Nanobody variants against a DUF4440 domain-containing protein

Target, a DUF4440 domain-containing protein from unclassified Gemmatimonadota: MPRVCRVVAIWGLMLLPAARADAQSTLPDAASRAKQALLAHDAQALVGQSSNLLLQIPGADPSSPLGRAQAVELLGRYLRGAEERGLDITVIREVEPGKGFVELTRRYVVSGTAEVRRETLFLGYRLESKEWRLAELRSAP

Starting nanobody, numbered sequentially rather than by an antibody scheme: QLQLVESGGGLVQAGGSMRLSCAASRNLGSVFWGWHRQAPGKQRELVAKIFFTWTAYADSVKGRFTISRDNTKNTVYLQMNSLKVEDTAVYYCAAENFFDNKVYWGQGTQVTVSS

Predicted starting complex, target first:
């Protein structure tokens, strides 16, 4: 019975494909980007590449997912007329594989008034095509 | 499949305290936990909600009621202090899944506050 004494050189060390996480952006990066967009009232940056976005905000029908253009329009209207006084990220958590959650506390003043108002924003993200994309935004007092 | 079981209700004198518990039959993941109540002839109203670090209370119970959760037991609590006759109601536990908006309800527990 001939013995095969071949040492197979293992060429499996693939340095060329840098091992990135399965996502091009991380959930903390998505959270930071959302904070910057909200403070700048940049609804387009907030929506990003999302194509099925549920909005649970005053003036929106939460039973109907929105396309990007409609989401940008509604979020832009929601943010108009407010002056931001602060926005703090309070939670960043991947709650299930590919489902992320970001909670922010927002302080703002409606233009023409002096009262500082607060709301909590809940942002739901789904990992799609290696990017965290906004899937849902809810406001609550 | 999913069951929410309330406990801790009963009769208490005004000014007293009571703690309600609600246990889920399994880990619910990303859910808002809530306590609601319904007095006779009234609509069901939110009493308290909790999700991660966020909590919310009805104005009528702020400073008297505290919602909390025990992550290791899939259980949410409502501590009720300085009880008033107007707190008399059936109290319901609710769990709302964040991503699909489904809401699950317990069967309710009676709280009766006597003067």
């Amino acid at each position: 019975m001939p013995r095969v004494c071949r040492v197979v050189a293992i060429w499996g060390l693939m340095l060329l494909p840098a091992a990135r996480a399965d996502a091009q952006s991380t959930l903390p990066d998505a959270a930071s980007r959302a904070k910057q967009a909200l403070l700048a009232h940049d609804a387009q940056a907030l929506v990003g590449q999302s194509s099925n976005l549920l909005l649970q905000i005053p003036g929106a029908d939460p039973s109907s997912p929105l396309g990007r253009a409609q989401a940008v329009e509604l979020l832009g209207r929601y943010l108009r007329g407010a002056e931001e006084r602060g926005l703090d990220i309070t939670v960043i958590r991947e709650v299930e594989p590919g489902k992320g959650f970001v909670e922010l506390t927002r302080r703002y003043v409606v233009s023409g008034t002096a009262e500082v108002r607060r709301e909590t924003l809940f942002l739901g993200y789904r990992l799609e095509s290696k990017e965290w994309r906004l899937a849902e935004l809810r406001s609550a007092p | 499949q999913l069951q929410l079981v309330e406990s801790g209700g009963g009769l208490v004198q005004a000014g007293g305290s009571m703690r309600l518990s609600c246990a889920a039959s399994r880990n619910l993941g990303s859910v808002f936990w809530g306590w609601h109540r319904q007095a006779p002839g009234k609509q069901r109203e939110l009493v308290a909600k909790i999700f991660f670090t966020w909590t919310a209370y009805a104005d009528s119970v702020k400073g008297r009621f505290t919602i909390s959760r025990d992550n290791t037991k899939n259980t949410v609590y409502l501590q009720m202090n300085s009880l008033k006759v107007e707190d008399t109601a059936v109290y319901y536990c609710a769990a709302e899944n964040f991503f699909d908006n489904k809401v699950y309800w317990g069967q309710g527990t009676q709280v009766t506050v006597s003067s």

All structures and effects on binding come from computed models of the complex, not from measurement.

Variant 1. Mutating binder phenylalanine 98 to glutamine, in CDR3, makes predicted binding weaker than for the starting sequence. Phe98 lies against target Phe101, Phe122, Leu123, Gly124 and Arg138, and its backbone hydrogen-bonds to Arg138. The glutamine variant cannot be placed reliably on the target, so its contacts are unknown. A polar amide is probably a poor substitute for an aromatic ring on this largely nonpolar patch of strands.

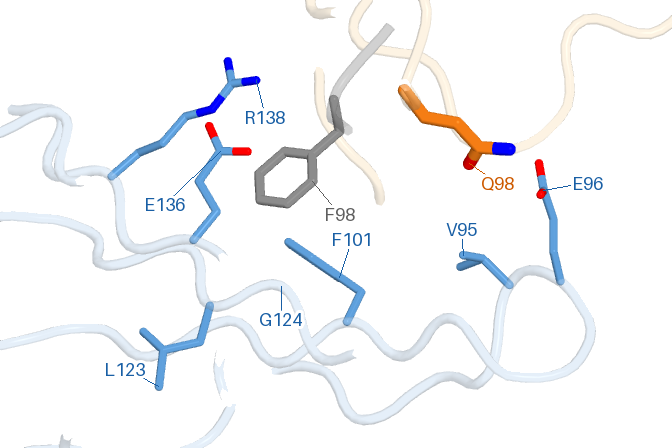
Phenylalanine 98 (gray) to glutamine (orange), laid onto the earlier pose, with target residues including Phe101, Leu123, Gly124 and Arg138 in blue. These views use one predicted model apiece and draw its polar contacts as dashes; some don't hold up in repeat predictions, and the text doesn't count them.

Variant 2. Two CDR2 mutations, phenylalanine 52 to tryptophan and threonine 53 to isoleucine, are together predicted to diminish binding. In the parent sequence, meaning the best design so far, Phe52 rests on target Val91, Arg93 and Phe101, while Thr53 hydrogen-bonds to target Glu103. The variant yields no dependable binding geometry. The larger ring, the missing hydroxyl or both could be responsible.

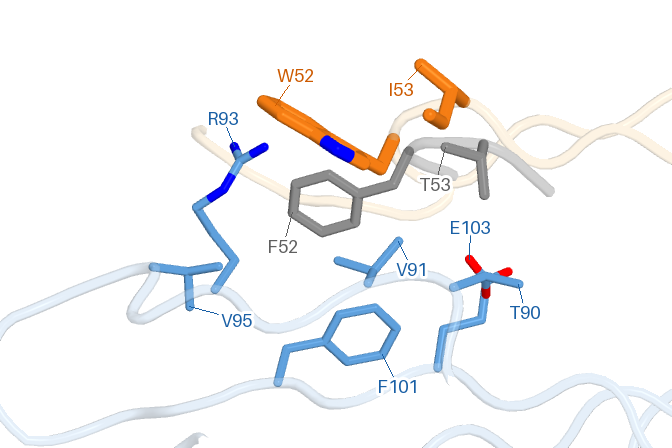
Phenylalanine 52 to tryptophan and threonine 53 to isoleucine, overlaid on the parent pose near target Val91, Arg93, Phe101 and Glu103.

Variant 3. With tryptophan 54 to isoleucine, in CDR2, the modelled interaction gets weaker. Trp54 covers target Thr120, Phe122 and Ala140 and forms a hydrogen bond with Thr120. Where the variant sits is uncertain, but isoleucine has neither the broad face of an indole nor its hydrogen-bond donor, and either loss may matter.

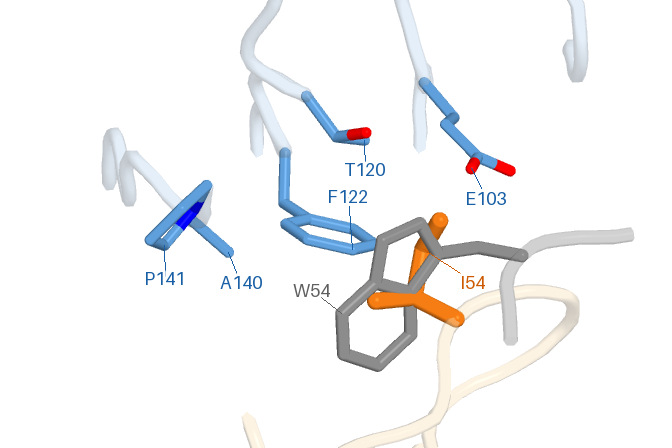
Tryptophan 54 to isoleucine, with target Thr120, Phe122 and Ala140.

Variant 4. Predicted binding is weaker when phenylalanine 52 to methionine is combined with asparagine 101 to glycine, in CDR3. The first mutation puts a flexible chain in place of the ring that meets target Val91, Arg93 and Phe101. The second removes the amide of a residue that hydrogen-bonds to target Gln56 and Arg138. No trustworthy pose emerges, and the two effects cannot be separated.

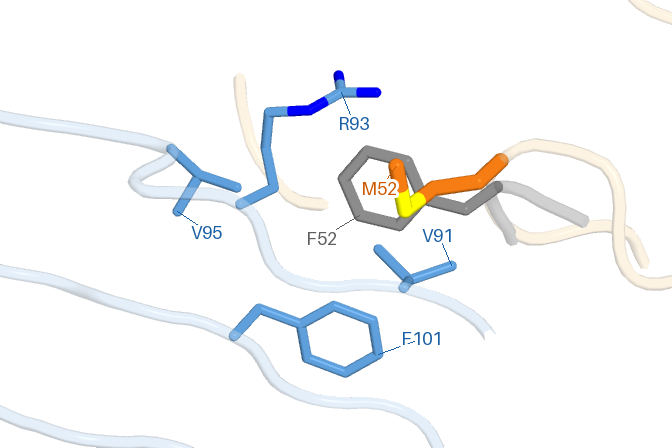
Phenylalanine 52 to methionine, overlaid on the parent pose beside target Val91, Arg93, Val95 and Phe101.

Variant 5. Glycine 29 to methionine, in CDR1, is predicted to boost binding. Gly29 makes no consistent contact with the target, whereas Met29 reaches target Val95. The gain plausibly comes from covering this hydrophobic strand residue with a long nonpolar side chain where the binder had none. This variant becomes the parent sequence.

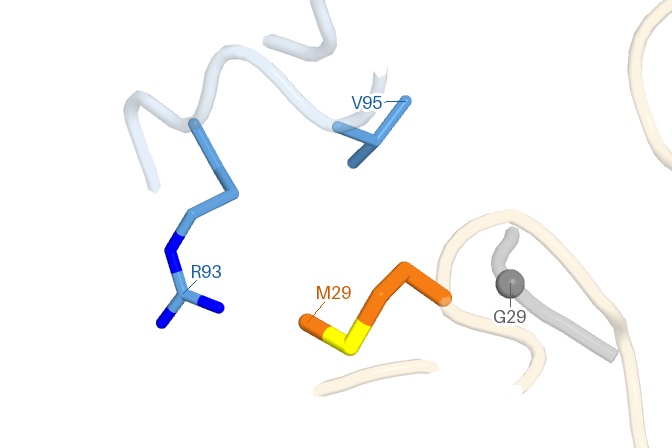
Glycine 29 to methionine, with target Arg93 and Val95.

Variant 6. Serine 30 to glycine in CDR1 comes with phenylalanine 51 to isoleucine in CDR2, and the modelled interaction gets stronger. Ser30 sits against target Val95, which Gly30 only grazes. Ile51 keeps the contacts that Phe51 makes with target Phe101 and Phe122, and binder Phe52 now also meets Val95. The smaller residues may let the loops settle more comfortably on the strands, though neither mutation can be credited alone. Both are carried forward with Met29.

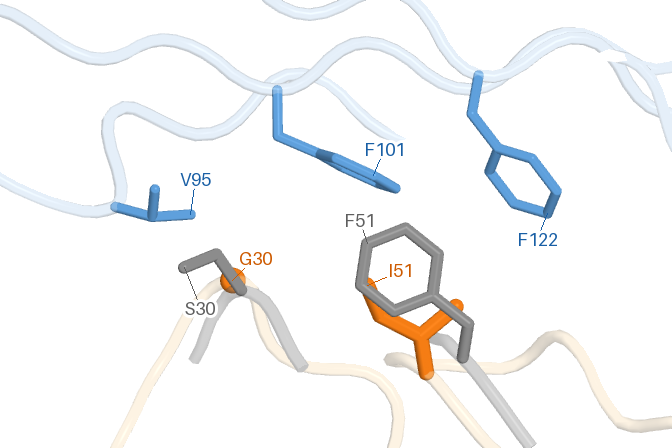
Phenylalanine 51 to isoleucine and serine 30 to glycine, with target Val95, Phe101 and Phe122.

Variant 7. Pairing phenylalanine 32 to tryptophan, in CDR1, with phenylalanine 52 to threonine makes predicted binding much weaker. In the parent sequence, Phe32 touches target Phe122, and Phe52 spans target Val91, Arg93, Val95 and Phe101. The variant has no well-defined placement. Threonine likely covers too little of that surface, and tryptophan may crowd the space beside Phe122, but their shares of the loss are unknown.

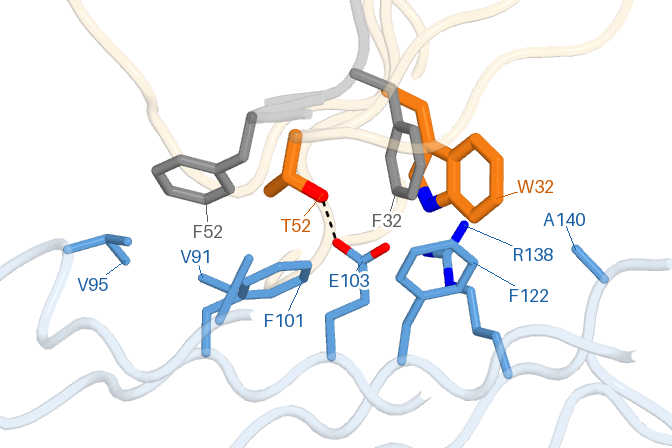
Phenylalanine 52 to threonine and phenylalanine 32 to tryptophan, with target Val91, Val95, Phe101, Phe122 and Arg138.

Variant 8. On its own, phenylalanine 32 to valine is predicted to diminish binding sharply. The mutation removes the ring that leans on target Phe122, and the resulting model is too uncertain to show new contacts. Valine is also hydrophobic, so the result suggests that this position depends on the reach or flat shape of phenylalanine as well as its nonpolar character.

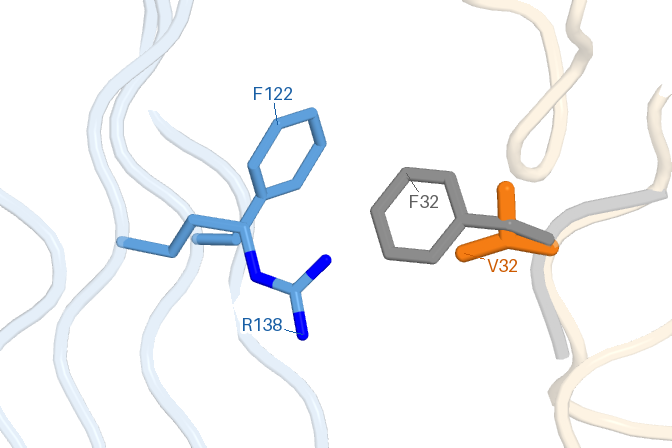
Phenylalanine 32 to valine, overlaid on the parent pose next to target Phe122 and Arg138.

Variant 9. The modelled interaction gets far weaker with tryptophan 54 to serine plus asparagine 101 to glycine. In the parent sequence, Trp54 still lies over target Thr120, Phe122 and Ala140, and Asn101 hydrogen-bonds to target Arg138. No reliable complex is obtained. Serine is probably too small to stand in for the indole, consistent with variant 3, although glycine may add to the loss by loosening CDR3.

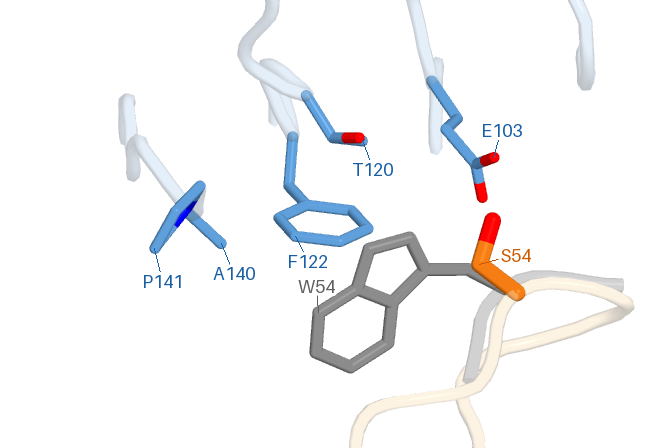
Tryptophan 54 to serine, overlaid on the parent pose by target Thr120, Phe122 and Ala140.

Variant 10. Glycine 30 to proline together with phenylalanine 52 to valine gives weaker predicted binding. The binder shifts on the target. Pro30 lacks even the light touch of Gly30 on target Val95, and residue 52 leaves target Val91, Arg93, Val95 and Phe101 for Glu103, Thr120 and Phe122. Binder Met29 gains contact with target Phe101, and binder Val31 with Phe101 and Phe122. In exchange, binder Phe32, Ile51 and Trp54 lose their respective contacts with target Phe122, Phe101 and Thr120. The new packing apparently does not repay what is lost, and either mutation could drive the shift.

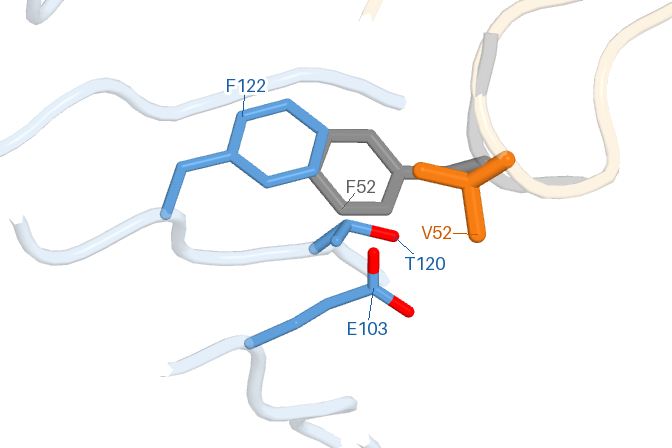
Phenylalanine 52 to valine, with the parent binder laid onto the new pose near target Glu103, Thr120 and Phe122.

Variant 11. Changing tryptophan 54 to phenylalanine is predicted to diminish binding greatly. Phenylalanine remains aromatic, but it offers less surface to target Thr120, Phe122 and Ala140 and has no side-chain donor for a hydrogen bond to Thr120. Its actual contacts cannot be read from the unsettled model. Taken with the isoleucine and serine variants, this points to a need for the indole itself, whether for its size, its polar NH or both.

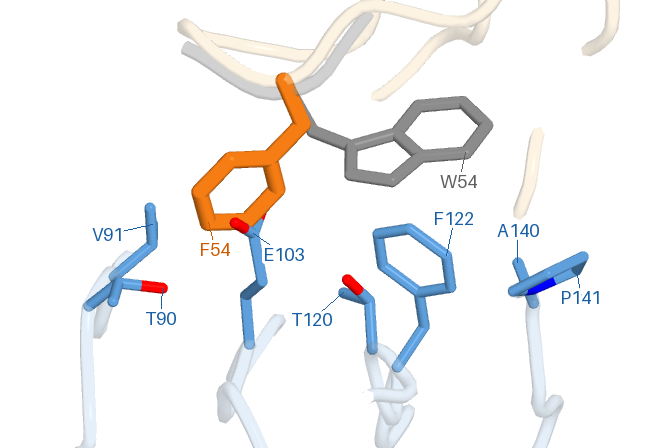
Tryptophan 54 to phenylalanine, overlaid on the parent pose among target Glu103, Thr120, Phe122 and Ala140.

Variant 12. With asparagine 97 to aspartate, in CDR3, predicted binding is stronger. Asn97 only brushes target Glu96, and Asp97 places a negative charge near that same acidic residue. Like charges would ordinarily repel, so the contacts do not explain the gain. Asp97 joins the parent sequence.

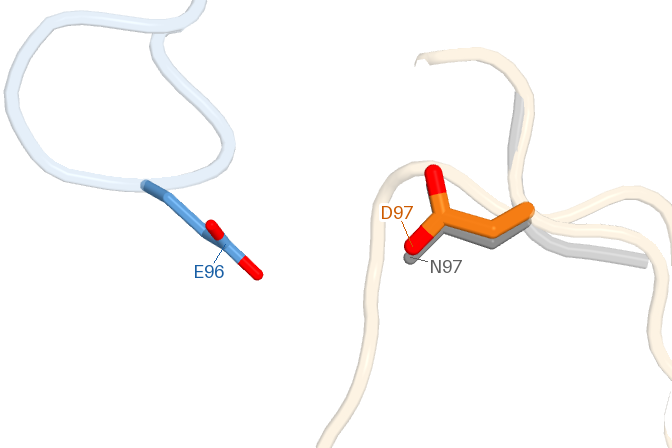
Asparagine 97 to aspartate, with target Glu96.

Variant 13. Phenylalanine 52 to tryptophan, this time alone, makes the modelled interaction weaker. Trp52 meets target Val91, Arg93 and Phe101, just as Phe52 does in the current parent sequence. The unchanged partners offer no clear explanation, though the bulkier ring may fit less well among them while reaching nothing new.

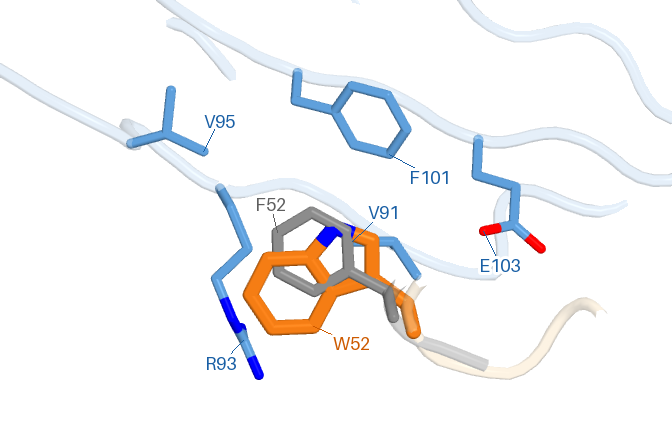
Phenylalanine 52 to tryptophan, with target Val91, Arg93 and Phe101.

Variant 14. Predicted binding is much weaker after mutating phenylalanine 99 to leucine, in CDR3. In the parent sequence, Phe99 lies along target Lys99, Gly124 and Arg126, and its backbone hydrogen-bonds to Arg126. The leucine variant finds no convincing position. A flat ring may be better than a branched chain at covering the glycine and lying against the long lysine and arginine side chains.

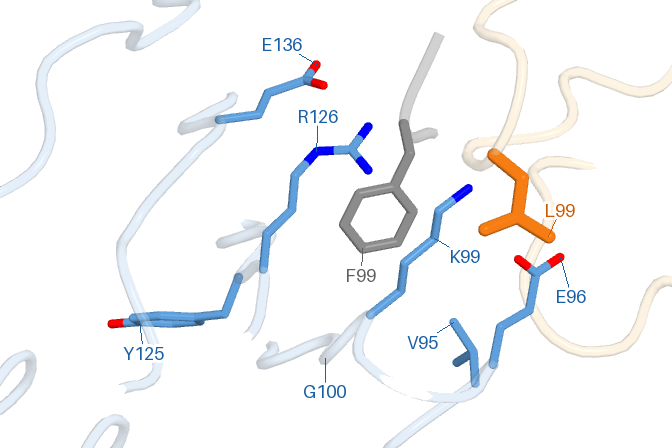
Phenylalanine 99 to leucine, overlaid on the parent pose near target Lys99, Tyr125 and Arg126.

Variant 15. Isoleucine 51 to leucine combined with phenylalanine 99 to glutamate is predicted to diminish binding severely. Leucine alters the branching of a side chain that contacts target Phe101 and Phe122, and glutamate replaces the ring beside target Lys99, Gly124 and Arg126. An acid could in principle pair with those basic residues, but there is no reliable pose to support this. Loss of the ring may be enough to explain the result, as in variant 14, while the effect of Leu51 remains unresolved.

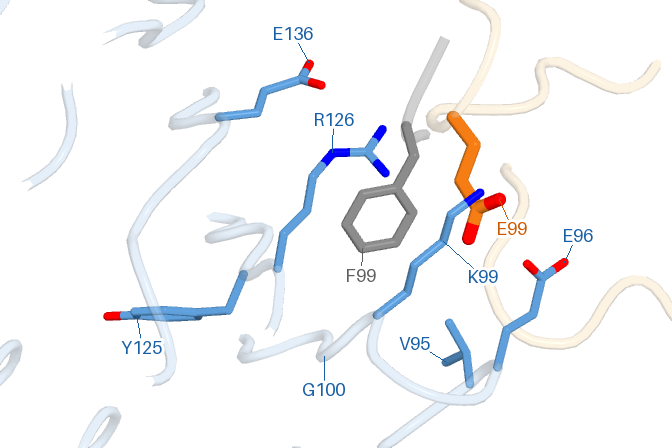
Phenylalanine 99 to glutamate, overlaid on the parent pose near target Glu96, Lys99, Arg126 and Glu136.

The best design is variant 12, which carries glycine 29 to methionine, serine 30 to glycine, phenylalanine 51 to isoleucine and asparagine 97 to aspartate. Its predicted binding is far stronger than that of the starting nanobody, and its interface is modelled with moderate confidence.

Final sequence: QLQLVESGGGLVQAGGSMRLSCAASRNLMGVFWGWHRQAPGKQRELVAKIIFTWTAYADSVKGRFTISRDNTKNTVYLQMNSLKVEDTAVYYCAAEDFFDNKVYWGQGTQVTVSS

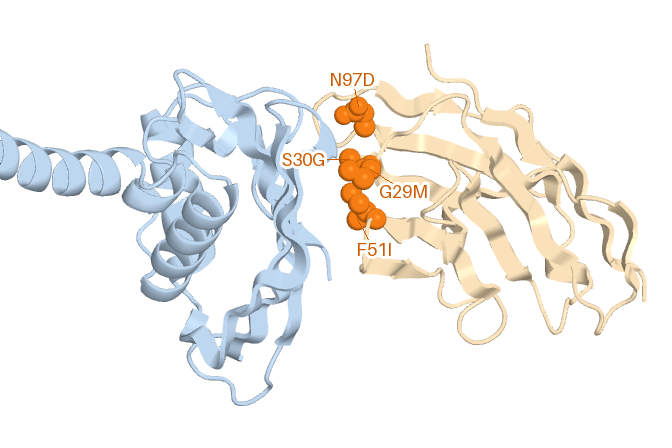
The whole final complex, with the target in pale blue, the binder in pale orange and the side chains that differ from the start as orange spheres.

Against this target, the predictions favor a binder that covers the strand surface around target Phe101 and Phe122 with aromatic and other nonpolar side chains. Single mutations support keeping phenylalanine at binder positions 32, 52, 98 and 99 and tryptophan at 54. Phe98 covers the middle of the site, Phe32 meets target Phe122 and Arg138, and Phe52 reaches target Val91 and Arg93. Trp54 lies over target Thr120 and Ala140, and Phe99 sits by target Lys99, Gly124 and Arg126.

Around these rings, the models favor methionine at binder position 29 to reach target Val95, the pairing of Gly30 with Ile51, and Asp97, for reasons the contacts leave open. Binder Glu96 keeps a salt bridge to target Arg138, although no variant tests it. The main thing to avoid is replacing any of those five aromatic residues with a smaller or polar one, since even phenylalanine at 54 or leucine at 99 greatly weakens predicted binding. Extra bulk is also disfavored at position 52, where the models prefer phenylalanine to tryptophan.